# Substitutions in a nanobody against YaaA

The surface this nanobody covers is a patch of loops and strands on YaaA, an S4 domain-containing protein from Erysipelotrichia. Acidic and basic side chains mingle there with a tyrosine, a proline and exposed backbone. All the structures and binding outcomes here are computed, and none has been measured.

The target: MGEKIVVLREAEEYITLQVLLKISDIILTGGMAKHFLANNIVYVNGEKENRRGRKLYPGDKIQVSNTSFVIRAK

The starting nanobody: QVQLQESGGGLVQAGGSLRLSCAASGSISSTYVMTWYRQAPGKQREWVATMLPDGDLNYASSVEGRFTLSRDNAKNTVYLQMNSLKPEDTAVYYCNLRKGYDDYWGQGTQVTVSS

A model of the two together, with the target as the first chain:
């Protein structure tokens, strides 16, 4: 259970890191993303990322603490 | 600056195979994310497969089990082996390289699968 699949809606080319954190219940509201990213190391495709607006495309892998997320298209 | 060139497209009967190549010119590192997309006429561009810098591979459900990504680092080339092709795989196939805000696209190669 270390890897979770996030499926984009048909019309979505991407979601932002903020949206990922919210829909995964890591943060309760979008406004919490800045604080979370300031206090927690997040990786996108192996690079540290602290921007809540980072675009996440199908095939991207995001590591938050001990949980990985993979973005898929519908 | 990176330039990408796809090749290997063509006409093939359903059930056949093709191998697409995406050759990169200029300096690239293994830290780039390499992605194949495809676009059929009148449709949105569709994600096909992604190779992550660590070598991890992700495939769209429509192609998983039939398409395989691989890489030849000495040639700066990524391959998409497409087996068991179906008419619905007909599209222009594009390769894409991303790192941070860098976003490079090839010109596309046409794949046509006849029934």
């Amino acid at each position: 259970m270390g890897e979770k699949i996030v499926v984009l809606r048909e019309a979505e080319e991407y979601i932002t890191l903020q949206v990922l954190l919210k829909i995964s219940d890591i943060i309760l509201t979008g406004g919490m993303a800045k604080h979370f990213l300031a206090n927690n190391i997040v990786y996108v495709n192996g690079e540290k990322e602290n921007r809540r607006g980072r675009k996440l495309y199908p095939g991207d892998k995001i590591q938050v603490s001990n949980t990985s997320f993979v973005i898929r298209a519908k | 600056q990176v330039q990408l060139q796809e090749s290997g497209g063509g006409l093939v009967q359903a059930g056949g195979s093709l191998r697409l190549s995406c050759a990169a010119s200029g300096s690239i590192s293994s830290t780039y994310v390499m992605t194949w997309y495809r676009q059929a006429p009148g449709k949105q561009r569709e994600w096909v497969a992604t190779m992550l810098p660590d070598g991890d591979l992700n495939y769209a459900s429509s192609v998983e089990g039939r398409f395989t990504l691989s890489r030849d680092n000495a040639k700066n080339t990524v391959y998409l082996q497409m087996n068991s092709l179906k008419p619905e795989d007909t599209a222009v196939y594009y390769c894409n390289l991303r790192k941070g805000y860098d976003d490079y696209w090839g010109q596309g190669t046409q794949v046509t699968v006849s029934s």

Residues are numbered sequentially along each chain, without an antibody numbering scheme. Each mutant is made from the best design so far and compared with it.

## N58→A and R98→N

What happens when N58→A in CDR2 joins R98→N in CDR3? The mutant is expected to be a much weaker binder. In the starting design, binder N58 hydrogen-bonds to the backbone of target G59, and binder R98 rests against target Y57. Shorter side chains could forfeit both contacts, but the mutant cannot be placed reliably, so its own contacts are unknown.

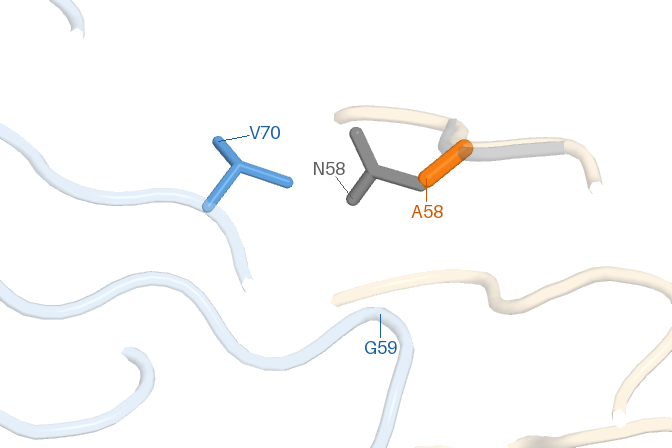
N58→A overlaid on the earlier pose near target G59 and V70, with the old side chain gray, the new one orange and target residues blue. Throughout, dashed lines are the polar contacts of just the one model drawn; the description keeps to bonds found in a majority of the models.

## D54→S and Y101→Q

How does the nanobody fare with D54→S in CDR2 and Y101→Q in CDR3? It is expected to be a stronger binder, and both substitutions carry forward.

The contacts do not explain why. Binder D54 only grazed target K61, and serine finds no lasting partner. Binder Y101 lay against target R51 and hydrogen-bonded to it, whereas glutamine just brushes it.

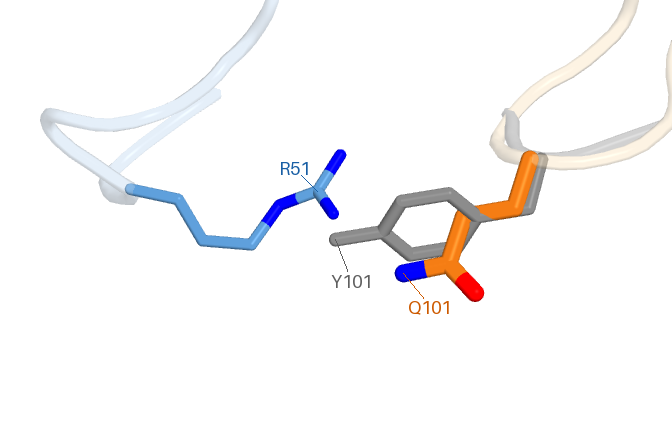
Y101→Q beside target R51.

## T50→S, L52→Y and N58→Q

What do T50→S, L52→Y and N58→Q do to CDR2? A far weaker binder is predicted, with no dependable pose. Binder T50 and N58 had hydrogen-bonded to the backbone of target P58 and G59, respectively, while binder L52 skimmed target N45 and K61. Serine and glutamine keep the polar groups but change the shape, and tyrosine adds bulk, so the fit may suffer in several places.

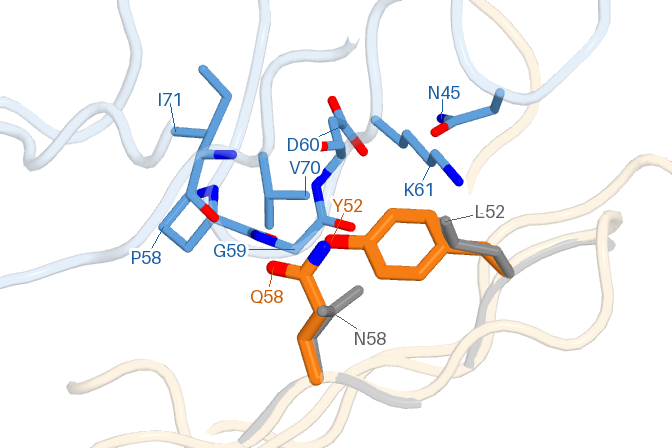
L52→Y and N58→Q overlaid on the earlier pose, near target N45, P58 to K61, V70 and I71.

## T31→N, L52→I and D103→S

Where do T31→N in CDR1, L52→I in CDR2 and D103→S in CDR3 lead? They give what is expected to be a stronger binder, which becomes the best design so far.

Binder I52 settles against target N45 and K61, which leucine only skimmed, although binder N58 loses its hydrogen bond and close contact with target G59. Binder positions 31 and 103 have no stable contact before or after. Isoleucine's branch near the backbone may fit this spot better, but the gain belongs to the three substitutions together.

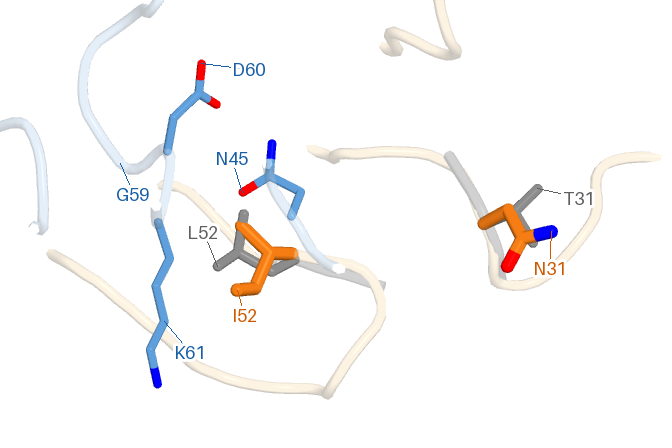
L52→I and T31→N, with target N45, G59, D60 and K61.

## T50→V and D56→A

What follows from T50→V and D56→A in CDR2? Predicted binding is much weaker, and no trustworthy pose emerges. Valine has threonine's shape but lacks a hydroxyl to offer the backbone of target P58. Alanine cannot form the salt bridge that binder D56 made with target K61. Either loss could matter.

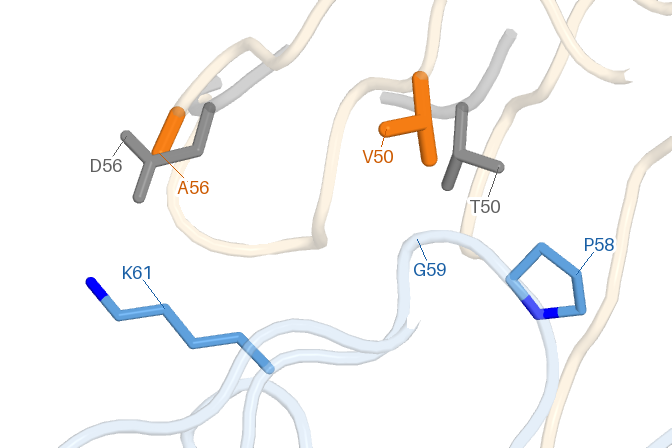
T50→V and D56→A near target P58, G59 and K61.

## T50→I, D56→N and N58→T

And if CDR2 takes T50→I, D56→N and N58→T? This too is expected to be a far weaker binder. Its placement is uncertain, but isoleucine lacks the hydroxyl for target P58, and asparagine lacks the charge for target K61. Binder N58 was only lightly touching target G59 and V70, so its role is harder to judge.

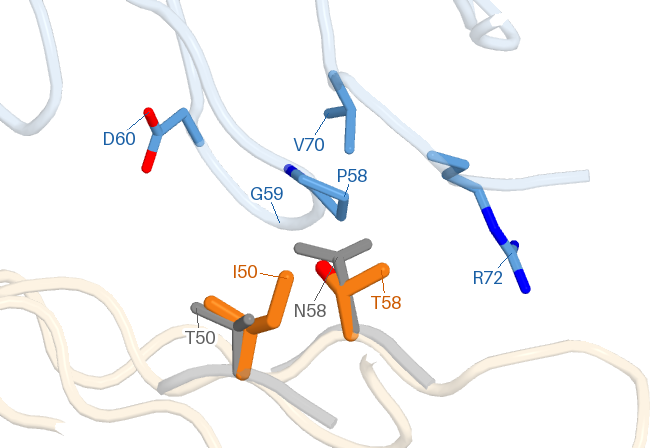
N58→T and T50→I overlaid on the earlier pose, near target P58, G59, D60, V70 and R72.

## K99→Q and Q101→Y

How does CDR3 respond to K99→Q and Q101→Y? The mutant is expected to be a stronger binder and takes over as the best design so far.

Where glutamine brushed target R51, the restored tyrosine lies against target E49, R51 and R54 and hydrogen-bonds to E49. An aromatic ring offers arginines a broad face, and a hydroxyl suits a carboxylate. That is a plausible source of the gain, though binder position 99, which has no steady contact either way, may contribute indirectly.

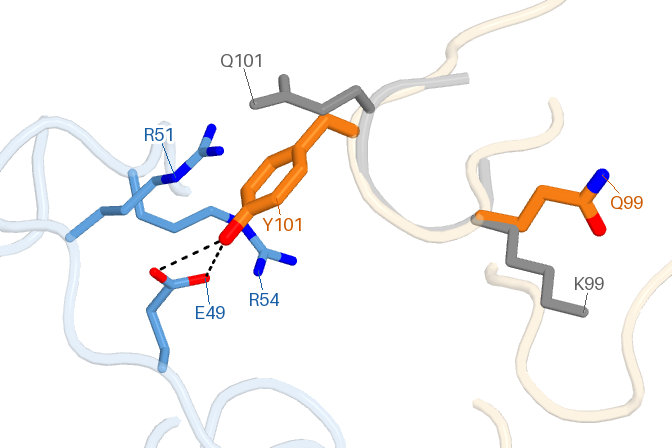
Q101→Y and K99→Q, with target E49, R51 and R54.

## V33→I, D56→I and Y101→R

What comes of V33→I, D56→I and Y101→R, one in each CDR? A much weaker binder is expected, and the model settles on no pose. Binder V33, which sat against target N45, grows larger, and the charge that paired with target K61 disappears. Arginine at binder position 101 could pair with target E49, but might be repelled by target R51 and R54.

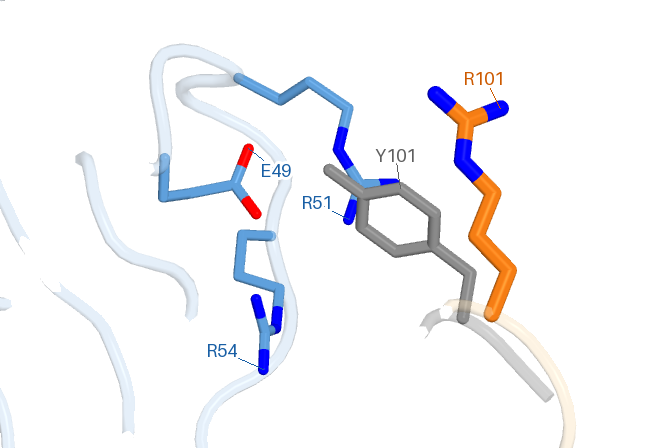
Y101→R beside target E49, R51 and R54.

## T50→P, I52→V and Y101→S

What is the effect of T50→P, I52→V and Y101→S? Predicted binding drops sharply, leaving no reliable structure. Proline removes the hydroxyl near target P58 and may distort the binder's strand. Valine has less surface for target N45 and K61, and serine is too short to span the patch that tyrosine covered.

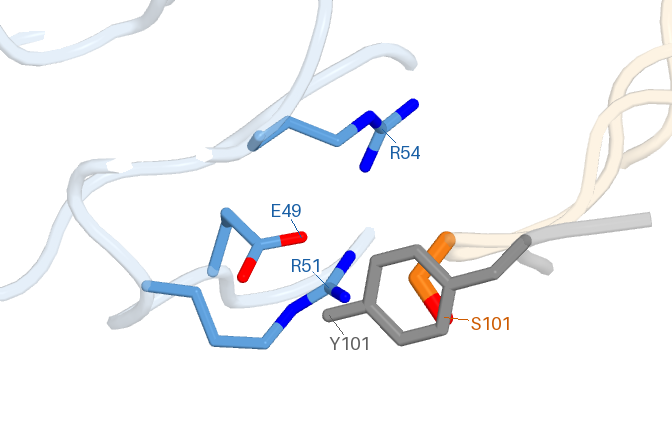
Y101→S beside target E49, R51 and R54.

## N58→I, R98→Y and Y101→W

How do the less polar side chains of N58→I, R98→Y and Y101→W perform? The result is expected to be a far weaker binder, of uncertain placement.

In the best design so far, binder R98 lies against target Y57 and forms a salt bridge with target D60, despite the like charge of target R54 nearby. Tyrosine cannot supply that bridge. Tryptophan lacks the hydroxyl for target E49, and isoleucine may sit poorly where binder N58 again rests on target G59.

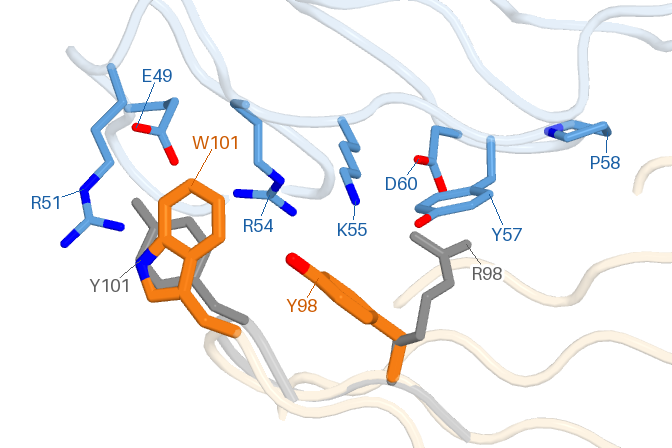
Y101→W and R98→Y overlaid on the earlier pose, near target E49, R51, R54, Y57 and D60.

## P53→N and R98→G

What about P53→N in CDR2 with R98→G in CDR3? This mutant is expected to be a weaker binder, and it adopts a different pose. Binder P53 had grazed target N45, while asparagine hydrogen-bonds to target K61. Glycine gives up arginine's contacts with target Y57 and D60 and only brushes target N45. The new hydrogen bond apparently does not offset the losses.

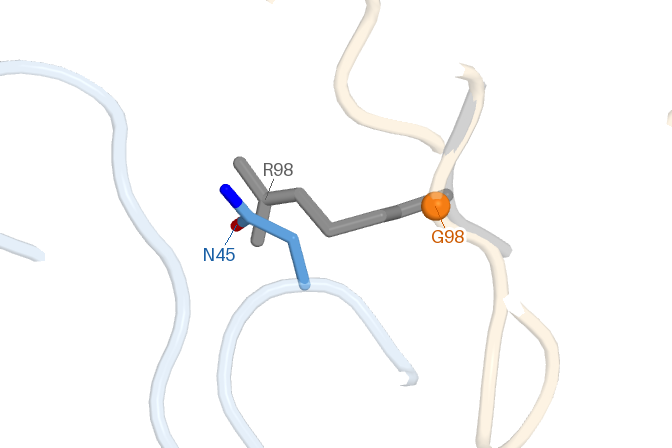
R98→G near target N45, with the old binder overlaid on the new pose.

## N31→T, I52→F and G100→K

How do N31→T, I52→F and G100→K play out? The prediction is a much weaker binder with no convincing pose. Binder N31 had only light contact with target E47. Phenylalanine may be too bulky for isoleucine's place against target N45 and K61. Lysine replaces a flexible glycine that grazed target E47 and R54, so its charge could meet attraction or repulsion.

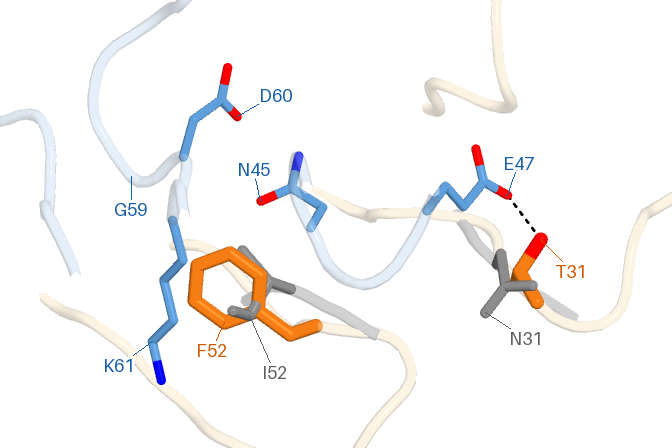
I52→F and N31→T, with target N45, E47, G59, D60 and K61.

## N31→T and I52→T

What if N31→T is paired with I52→T instead? The mutant is expected to be a far weaker binder. Binder T31 gains a hydrogen bond to target E47, and binder N58 recovers its bond to the backbone of target G59. But binder T52 loses isoleucine's close fit with target N45 and K61, merely skimming N45 and G59. This suggests that the nonpolar contact is worth more than the added hydrogen bonds, though neither substitution is tested alone.

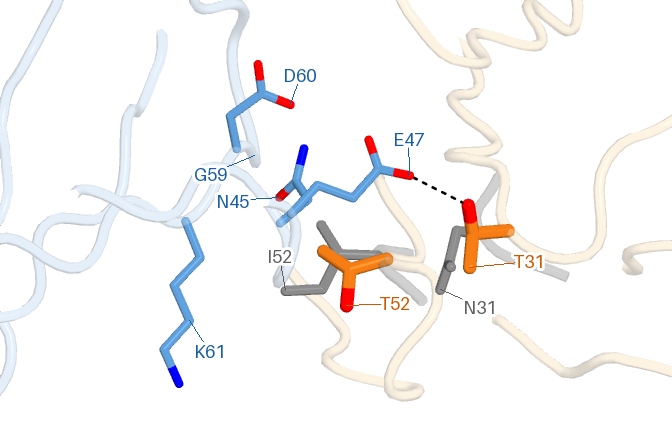
I52→T and N31→T, with target N45, E47, G59, D60 and K61.

## N58→H and R98→L

Where do N58→H and R98→L leave the design? It is expected to be a much weaker binder, and its pose is unresolved. Leucine might still touch target Y57, but it has no charge for target D60. Histidine brings a ring to the spot where asparagine rested on target G59.

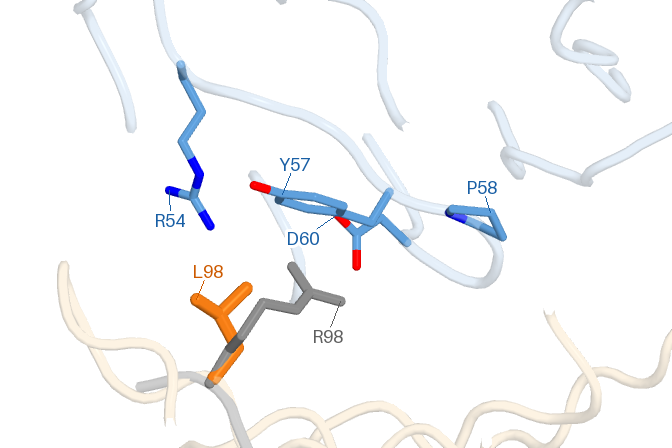
R98→L overlaid on the earlier pose, near target R54, Y57, P58 and D60.

## Y59→L, R98→I and Y101→F

How about Y59→L in CDR2 with R98→I and Y101→F in CDR3? A far weaker binder is predicted, without a credible pose. Binder Y59 hydrogen-bonded to target R72 through its backbone, which leucine could in principle also do. The clearer chemical losses are the charge facing target D60 and the hydroxyl facing target E49.

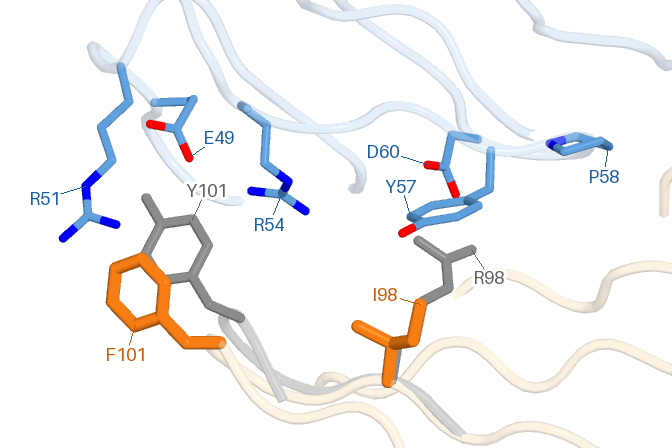
Y101→F and R98→I overlaid on the earlier pose, near target E49, R51, R54, Y57, P58 and D60.

## P53→V and R98→S

What do P53→V and R98→S bring? Expected binding is much weaker, and the mutant cannot be positioned with confidence. Serine has neither arginine's reach to target Y57 nor its charge for target D60. Replacing binder P53, which hardly met target N45, may also loosen CDR2.

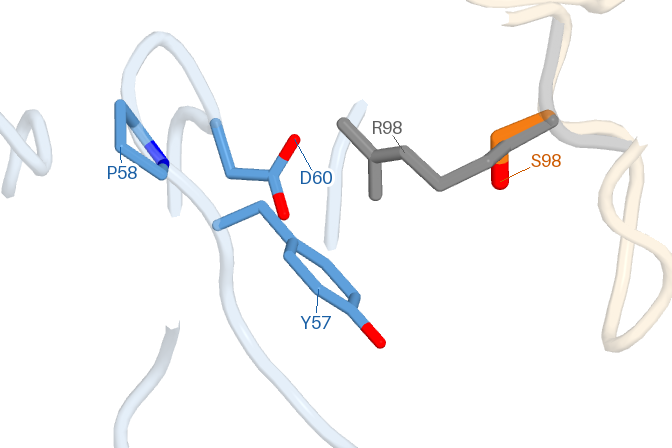
R98→S overlaid on the earlier pose, near target Y57, P58 and D60.

## What this target wants from a binder

The best design overall carries T31→N, L52→I, D54→S, K99→Q and D103→S. It is expected to be a far stronger binder than the start, and its interface is modelled with confidence.

Its sequence: QVQLQESGGGLVQAGGSLRLSCAASGSISSNYVMTWYRQAPGKQREWVATMIPSGDLNYASSVEGRFTLSRDNAKNTVYLQMNSLKPEDTAVYYCNLRQGYDSYWGQGTQVTVSS

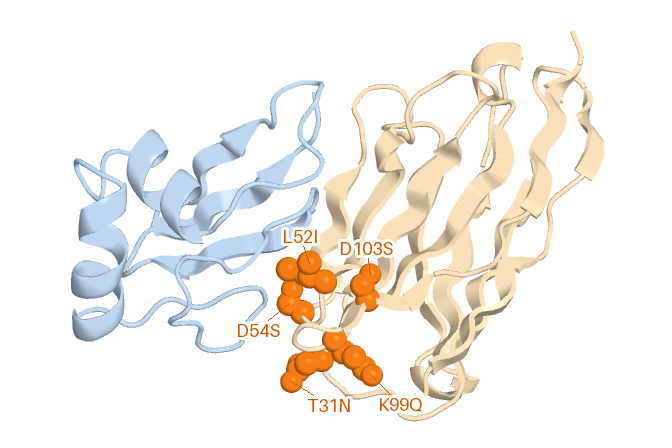
The final complex, with the target pale blue, the binder pale orange and side chains that differ from the start as orange spheres.

In CDR2, the predictions favor T50 against the backbone of target P58, a medium-sized nonpolar I52 against target N45 and K61, an acidic D56 paired with target K61, and a compact N58 on target G59. In CDR3, they favor a long, positive R98 for target Y57 and D60, and Y101, with both ring and hydroxyl, for target E49, R51 and R54.

Binder V33 adds contact with target N45, and the backbone of binder Y59 bonds to target R72. The framework also takes part, though it was never varied: binder W47 lies against target P58, R72 and A73, while binder R45 and E64 form salt bridges with target E13 and R72, respectively.

The predictions argue against replacing binder T50, D56, N58 or R98, and against making position 52 smaller, polar or aromatic. Every mutant that did so is expected to be a weaker binder, although each carried more than one substitution, so these preferences remain inferences.